Changing a minibinder against a PemK-like protein

The target is a PemK-like protein from Ruminococcus.

Target sequence: MKKRRLHLYTLDVKYVRDLANADNRVMSVSPQQHKENRPFVGIIIIMKQHNYCIPMTSPKPKHNKMKNDLDFSKILDSNNCLIGALNFNNMIPVSNDVIQKLDIRPSSSDTPKEREYKELLNNQLDWCNDNIDNIIKKANKLYRLITQSPEKSINLTRRCCDFKKLEAVLERRLAKVQSNEYEPKEKAVAASAEIPVRHPAIIRRRKNTGRSR

Starting binder sequence: SLEDFLKSIGLTYEEYLKFPRNIRDNIDIIKPFLNEEYKKKFAKEFRKLLKKGASIDKIFDLFEKYIYGEPN

Here is the predicted structure of the unmutated complex.
Amino acid sequence: MKKRRLHLYTLDVKYVRDLANADNRVMSVSPQQHKENRPFVGIIIIMKQHNYCIPMTSPKPKHNKMKNDLDFSKILDSNNCLIGALNFNNMIPVSNDVIQKLDIRPSSSDTPKEREYKELLNNQLDWCNDNIDNIIKKANKLYRLITQSPEKSINLTRRCCDFKKLEAVLERRLAKVQSNEYEPKEKAVAASAEIPVRHPAIIRRRKNTGRSR
Amino acid sequence: SLEDFLKSIGLTYEEYLKFPRNIRDNIDIIKPFLNEEYKKKFAKEFRKLLKKGASIDKIFDLFEKYIYGEPN
């Protein structure tokens, strides 16, 4: 029996904003637009080099008339009803410090609305895990097309994020994060005394969730 | 902690830093995919690949096995 290996994540709002500033095809996770909890499916290994997440969107009437494509998949429940979509064209590179696993487990404290949303997310994630091989294959094929042979499909290239540019944004972030992890203990102690929280990794997770609407 | 996880799979922090970025990123990401049983299996396989000087591709085959597959 196949285990659940794909998960849903939310992403650090500042990181996604930095990506969107580099490429306007990056989907928003702005709290001002109530998108900070946009689910992403991950982790997708691309070209044995990169980790990506794919944004998942709510079902829309237009999706019923769309067909699956290299950059797009409809998500269907067990009754073949449309319950969402995967937008491969908007997939983004990630590192561990910019993702947070979305807890979709039922809770006794859930409101009826929260319970319904978690059921939807669980059904969407089940579909993704049932289709994991195709998802990985499509993401890798799209990445190769966009990064190595963009002239072969001008329309896909126009719709897709500039993956190499986004990877450069992540690389700059990772260089900064690693520098902070190597700061002398005397600097880290002074920073802890001025910051009420704790080590940079823990502080970053709280900063990732510190935006409110 | 990362250092505790690295030790649990047979790596020092200095060895970790010598890996290419893509290898380090996946060491960081794979942690929640490994319970104690799978951690032991992964560590044994990873150490074997390192000992024989396996290519980056072979190391990524191992990451993919534990992230996407059903390791036993």
């Amino acid at each position: 029996m196949k285990k659940r290996r794909l998960h849903l994540y939310t992403l650090d709002v500042k990181y996604v904003r930095d990506l969107a500033n580099a490429d306007n095809r990056v989907m928003s996770v702005s709290p001002q637009q109530h998108k900070e909890n946009r689910p992403f499916v991950g982790i997708i290994i691309i070209m044995k080099q990169h980790n990506y997440c794919i944004p998942m969107t709510s079902p829309k009437p237009k999706h019923n008339k769309m067909k699956n494509d290299l950059d797009f998949s409809k998500i269907l429940d067990s009754n073949n009803c449309l319950i969402g979509a995967l937008n491969f064209n908007n997939m983004i590179p990630v590192s561990n410090d910019v993702i947070q696993k979305l807890d979709i487990r039922p809770s006794s404290s859930d409101t009826p609305k929260e319970r319904e949303y978690k059921e939807l997310l669980n059904n969407q994630l089940d579909w993704c895990n049932d289709n994991i091989d195709n998802i990985i294959k499509k993401a890798n094929k799209l990445y190769r097309l966009i990064t190595q042979s963009p002239e072969k499909s001008i329309n896909l290239t126009r719709r897709c994020c500039d993956f190499k540019k986004l990877e450069a944004v992540l690389e700059r972030r990772l260089a900064k994060v690693q520098s902070n992890e190597y700061e002398p203990k005397e600097k880290a102690v002074a920073a802890s005394a001025e910051i009420p929280v704790r080590h940079p990794a823990i502080i970053r997770r709280r900063k990732n969730t510190g935006r409110s609407r | 902690s990362l250092e505790d996880f690295l030790k649990s799979i047979g790596l020092t922090y200095e060895e970790y830093l010598k890996f290419p970025r893509n290898i380090r990123d996946n060491i960081d990401i794979i942690k929640p995919f490994l319970n104690e049983e799978y951690k032991k299996k992964f560590a044994k396989e990873f150490r074997k690949l390192l000992k024989k000087g396996a290519s980056i591709d072979k190391i990524f085959d191992l990451f993919e096995k534990y992230i996407y597959g059903e390791p036993n």

Structures and binding changes alike come from a computer model's assessment of each mutant, not from measurement.

1. Q: What does Asp28→Arg, in the binder's third helix, do to the starting design? A: It is expected to enhance affinity. Asp28 only grazes the target's Asn96, whereas the longer arginine rests against it. The binder shifts, its Asp25 gaining a hydrogen bond to the backbone of that asparagine and its Lys31 a salt bridge to target Glu183, so part of the benefit may be indirect. This mutant becomes the reference, the design on which changes are made and against which they are judged.

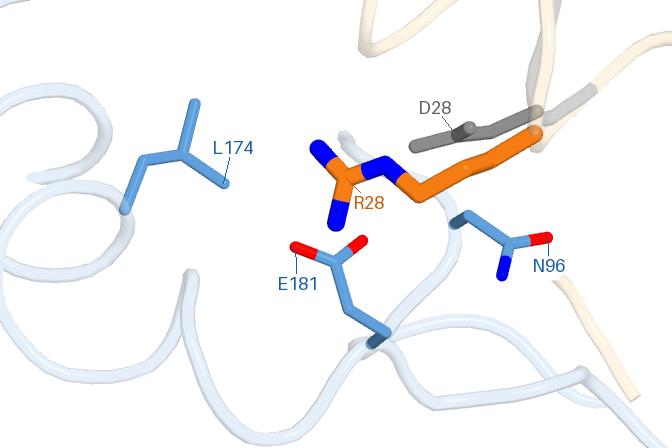
Asp28→Arg, with the old side chain gray, the new one orange, and target Asn96, Leu174 and Glu181 blue. Dashes in these pictures mark polar contacts in a single prediction; a bond that most other predictions lack is treated as absent in the text.

2. Q: What if Leu34→Tyr, in a loop, is paired with Lys65→Trp, in the fifth helix? A: The mutant is predicted to bind far more weakly. In the reference, Leu34 brushes target Arg4 and Lys65 lies against target Met1. The mutant cannot be placed reliably on the target, so we cannot see what the rings do or divide the blame. Neither change is kept.

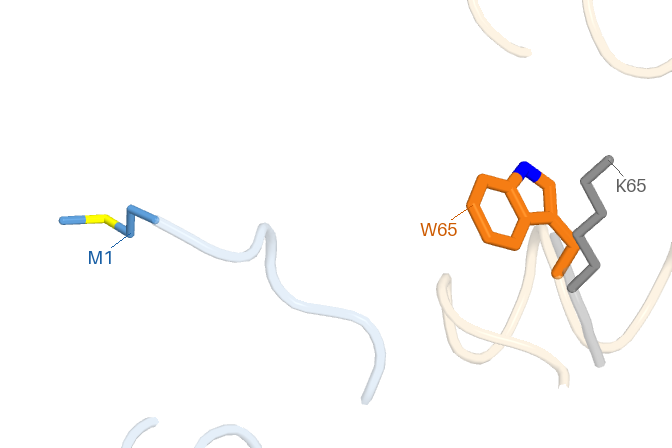
Lys65→Trp, shown with target Met1.

3. Q: How do Arg28→Tyr and, at the end of the fifth helix, Gly69→Tyr fare together? A: They are expected to reduce affinity. Tyr28 still meets target Asn96 and hydrogen-bonds to Glu181, while Tyr69 reaches target Lys3 and, through its backbone, Arg5. But the binder moves, and its Asp25 loses contact with target Ser95 and the Asn96 backbone. Such losses may outweigh the gains, though either change could be responsible. The reference stands.

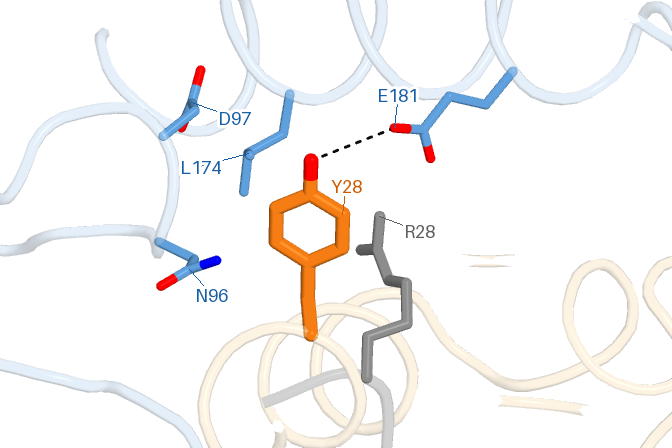
Arg28→Tyr, shown with target Asn96, Asp97, Leu174 and Glu181.

4. Q: What follows from Ile29→Phe in the third helix? A: This is expected to be a weaker binder. Ile29 touches target Asn51 and Asn96, and the ring adds Ile43, Val94, Ser95 and Ile99. Elsewhere, however, binder Asp25 loses its hydrogen bond to the target's Asn96 backbone, and binder Glu64 its salt bridge to target Lys48. Making room for the ring may cost more than its packing returns, and Ile29 stays.

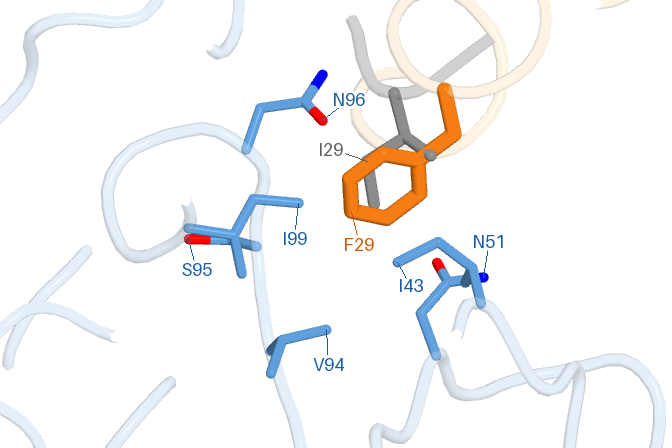
Ile29→Phe, shown with target Ile43, Asn51, Val94, Ser95, Asn96 and Ile99.

5. Q: What about Leu2→Pro, Asn26→Asp, Phe60→Tyr and Tyr68→Glu, all in helices? A: The set is predicted to be severely damaging and is dropped. In the reference, Leu2 contacts target Glu181, Asn26 hydrogen-bonds to target Asn51, and Phe60 covers target Ile45, Lys48 and Gln49. Tyr68 nestles among target Ile45, Ile132 and Ile136 and hydrogen-bonds to the backbone of Ile43 and Ile45. A charge among isoleucines or a proline in a helix could do harm, but with no dependable model of the mutant complex, these remain guesses.

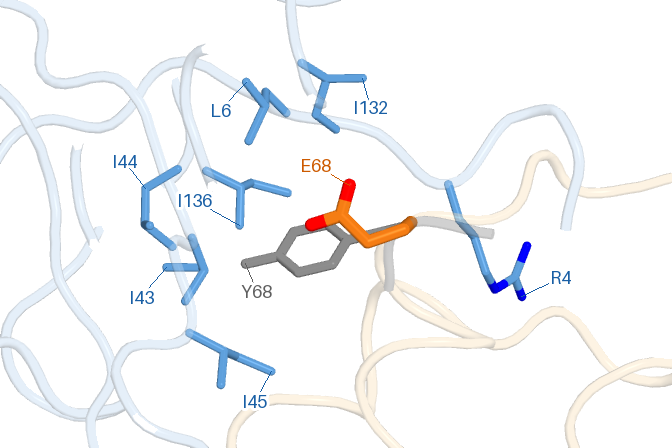
Tyr68→Glu laid onto the reference pose, with target residues including Ile43, Ile45, Ile132 and Ile136.

6. Q: What happens with Glu64→Asp in the fifth helix? A: Affinity is expected to fall sharply. Glu64 leans on target Ile45 and forms a salt bridge with Lys48, while the mutant has no trustworthy placement. Aspartate keeps the charge but is one methylene shorter, which suggests that reach or nonpolar surface matters here. The reference is unchanged.

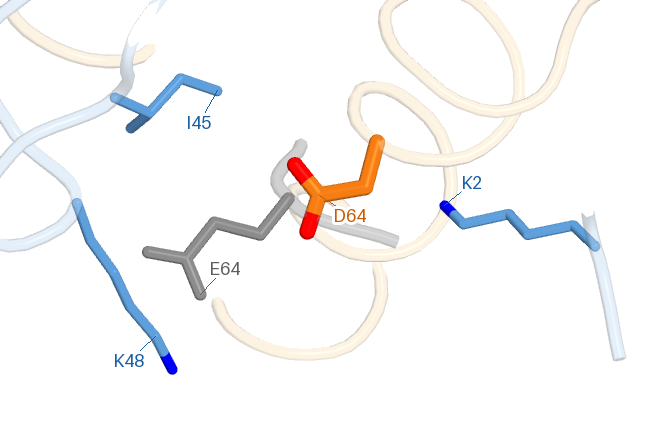
Glu64→Asp, shown with target Lys2, Ile45 and Lys48.

7. Q: How does the binder take Asn22→Leu in the third helix? A: It is predicted to bind much more weakly, and its position on the target becomes uncertain. Asn22 only skims target Gln49, too little contact to explain the result. Perhaps this polar stretch of the target prefers an amide to a greasy side chain. Asn22 is retained.

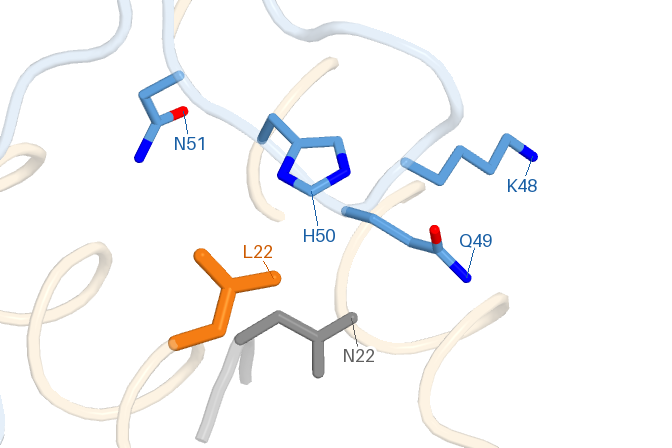
Asn22→Leu, shown with target Lys48, Gln49, His50 and Asn51.

8. Q: And the loop change Leu34→Ala? A: It is predicted to be highly damaging, with no convincing bound arrangement. The faint contact of Leu34 with target Arg4 does not account for this. Since the mutant carrying tyrosine here also fares badly, leucine may help shape the binder's own loop. It stays.

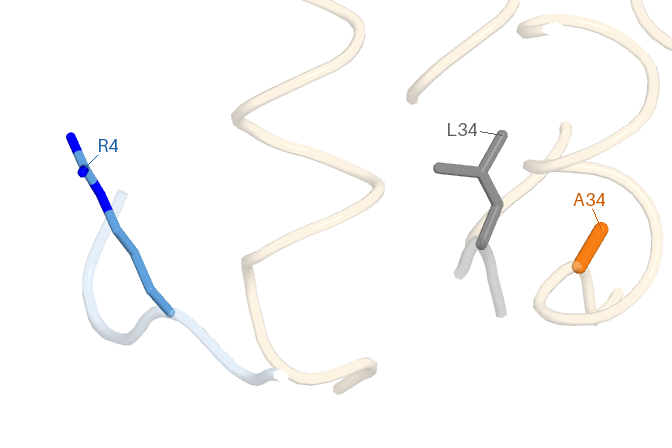
Leu34→Ala, shown with target Arg4.

9. Q: What comes of Glu64→Ile together with Glu70→Leu in the binder's tail? A: The pair is predicted to be advantageous and enters the reference. Ile64 gives up the salt bridge to target Lys48 but still lies against Ile45. Glu70 scarcely reaches target Met1, and Leu70 has no lasting partner; elsewhere, binder Phe33 gains contact with target Arg5. Taken with the aspartate result, this suggests that covering Ile45 matters more than charge at position 64, although Ile64 is not tested alone.

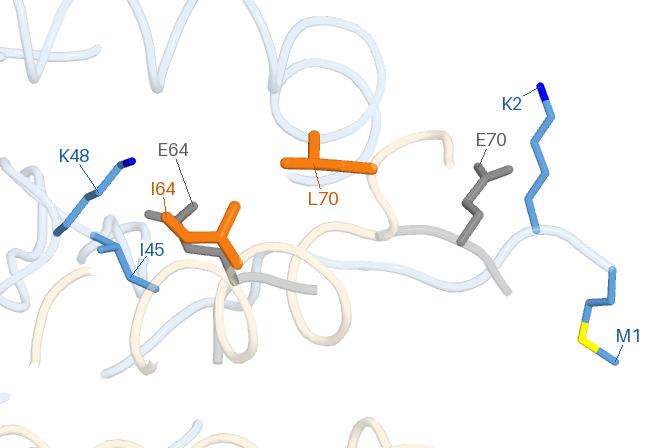
Glu64→Ile and Glu70→Leu, shown with target Met1, Lys2, Ile45 and Lys48.

10. Q: What is the effect of Arg21→Leu in the third helix? A: The mutant is predicted to bind more tightly. Arg21 touches target Leu174 and hydrogen-bonds to its backbone. Leucine forfeits that bond but sits against both Leu174 and Gln178, a turn apart on a target helix. As the binder resettles, its Arg24 gains a hydrogen bond to Gln178, while its Lys31 loses the salt bridge to target Glu183. A compact nonpolar group seems to suit this helical face, and Leu21 is carried forward.

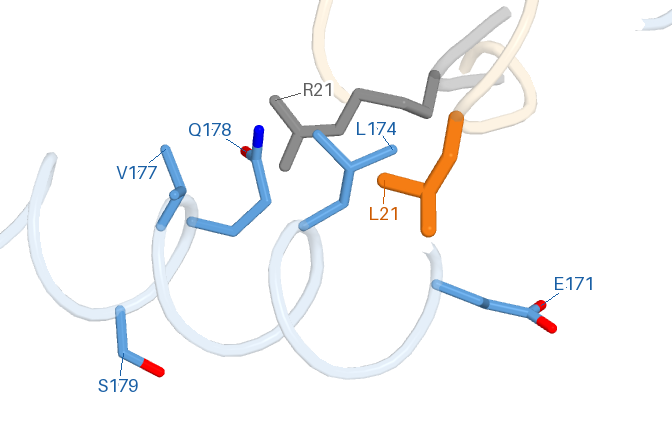
Arg21→Leu, shown with target Glu171, Leu174, Val177, Gln178 and Ser179.

11. Q: What does Leu21→Lys do at the same position? A: It is expected to reduce affinity greatly. The binder shifts, the packing against target Leu174 and Gln178 disappears, and lysine makes only glancing contact with Glu171. Arginine and leucine both engage Leu174, so that contact appears more useful than a positive charge near the glutamate. The reference keeps Leu21.

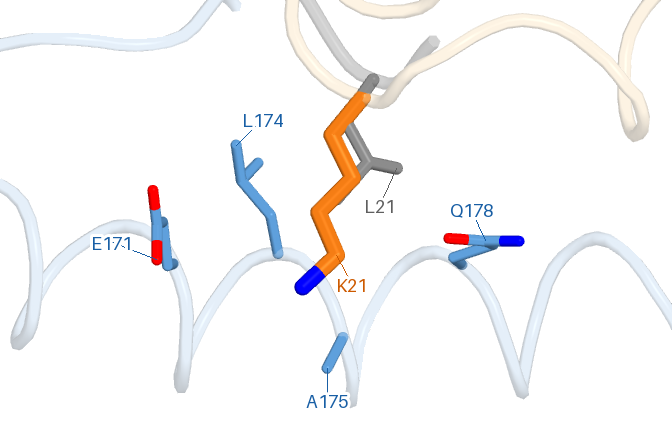
Leu21→Lys, shown with target Glu171, Leu174, Ala175 and Gln178.

12. Q: What if we combine Leu2→Phe and Glu3→Ser in the first helix, Pro32→Lys in the third and Tyr66→Phe in the fifth? A: The result is expected to be a stronger binder and becomes the reference. Positions 2 and 3 have no persistent target contact before or after. Nor does Pro32, but Lys32 hydrogen-bonds to the backbone of target Asn96 and Ile99. Position 66 trades a backbone hydrogen bond to target Arg5 for packing against Met1, and the binder repositions. Lysine's amino group suits exposed carbonyls, and removing proline may ease the helix, but no single change can claim the gain.

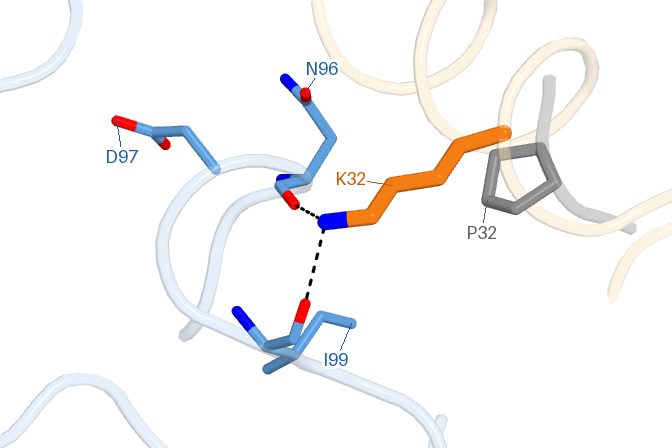
Pro32→Lys, with the old binder laid onto the new pose and target Asn96, Asp97 and Ile99 drawn.

13. Q: How do the helix changes Asn26→Gln and Lys51→Tyr fare with the loop changes Ala54→Met and Leu70→Trp? A: This mutant is predicted to bind far more weakly and is set aside. In the reference, Asn26 hydrogen-bonds to target Asn51 and the Leu70 backbone to target His7, while binder Lys51 and Ala54 have no regular target partner. No reliable complex emerges to reveal the cause. Both mutants that alter Asn26 do badly, which hints at its importance without isolating it.

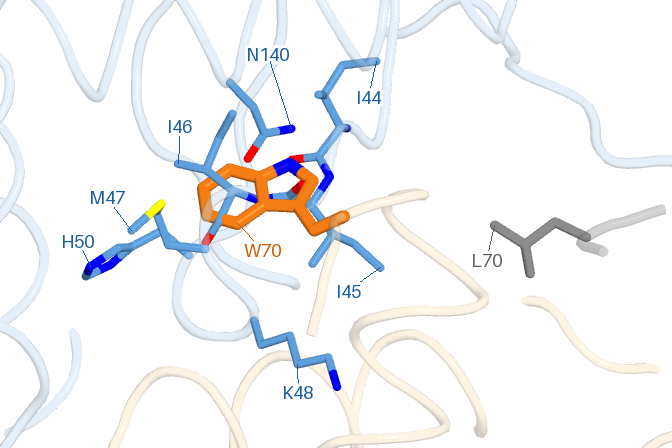
Leu70→Trp laid onto the reference pose, with target residues including Ile44, Ile45, Ile46 and Met47.

14. Q: What does Gly69→Met do at the end of the fifth helix? A: It is predicted to be tolerated, leaving affinity about the same. Glycine grazes target Met1, and methionine merely grazes Lys2. The binder moves, with its Leu17 leaving target Tyr182 and its Phe66 leaving target Met1. The added side chain apparently finds little to hold, and the reference keeps glycine.

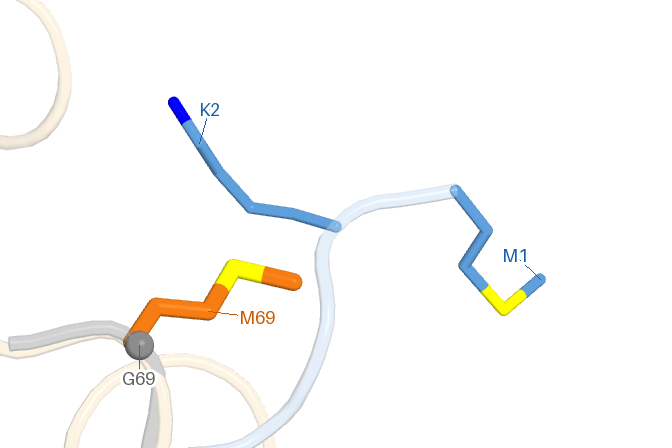
Gly69→Met, shown with target Met1 and Lys2.

15. Q: What happens with Lys32→Phe in the third helix? A: This is expected to be a much weaker binder. The ring cannot make lysine's hydrogen bonds to the backbone of target Asn96 and Ile99, and meets Glu194 instead. In the shifted complex, binder Tyr16 and Asp25 also lose their hydrogen bonds to target Gln178 and Asn96, respectively. Lys32 probably helps hold the helix in register, and it is kept.

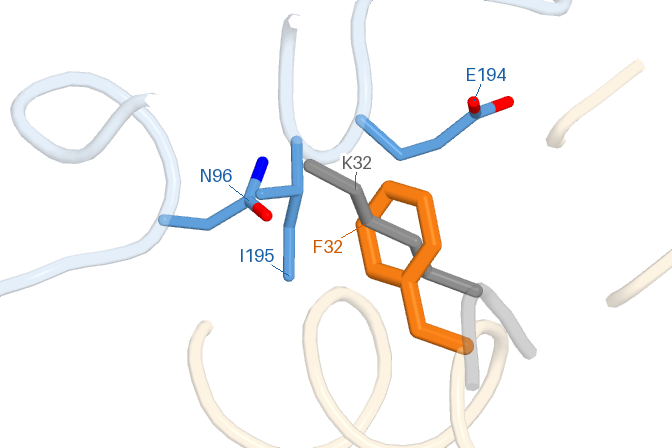
Lys32→Phe, with the old binder laid onto the new pose and target Asn96, Glu194 and Ile195 drawn.

The best design overall is mutant 12, predicted to bind far more tightly than the start, with a confidently modelled interface. It carries Leu2→Phe, Glu3→Ser, Arg21→Leu, Asp28→Arg, Pro32→Lys, Glu64→Ile, Tyr66→Phe and Glu70→Leu.

Final binder sequence: SFSDFLKSIGLTYEEYLKFPLNIRDNIRIIKKFLNEEYKKKFAKEFRKLLKKGASIDKIFDLFIKFIYGLPN

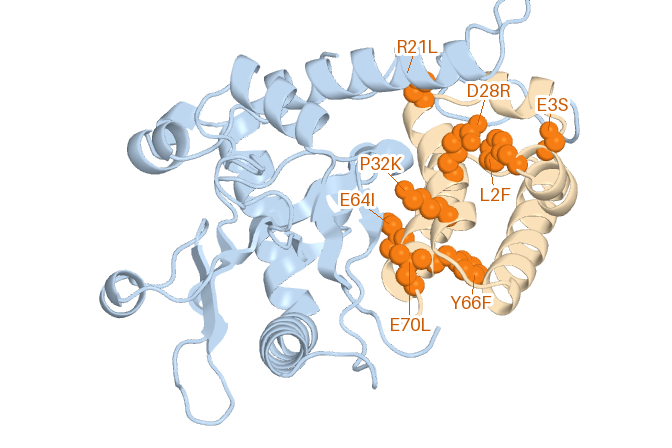
The final complex, with the target pale blue, the binder pale orange and side chains that differ from the start as orange spheres.

What, then, does this target want? The predictions favor an interface carried mainly by the binder's third and fifth helices. On the third, they favor a compact nonpolar Leu21 against target Leu174, Ala175 and Gln178; a long, positive Arg28 that lies on target Asn96 and pairs with Glu181; and a hydrogen-bond donor, Lys32, for the target backbone at Asn96 and Ile99. Between these, the binder's small polar Asn22, Asp25 and Asn26 bond to target Gln49, Asn96 and Asn51, respectively.

On the fifth helix, the favored design surrounds target Ile45 with Ile64, Ile67 and Tyr68, and meets target Lys48 with Phe60 and the acidic Asp57 and Asp61, though most of these roles rest on modelled contacts alone. The predictions argue against lysine at binder position 21, leucine at 22, phenylalanine at 29 or 32, aspartate at 64, and trimming Leu34, however little it touches the target.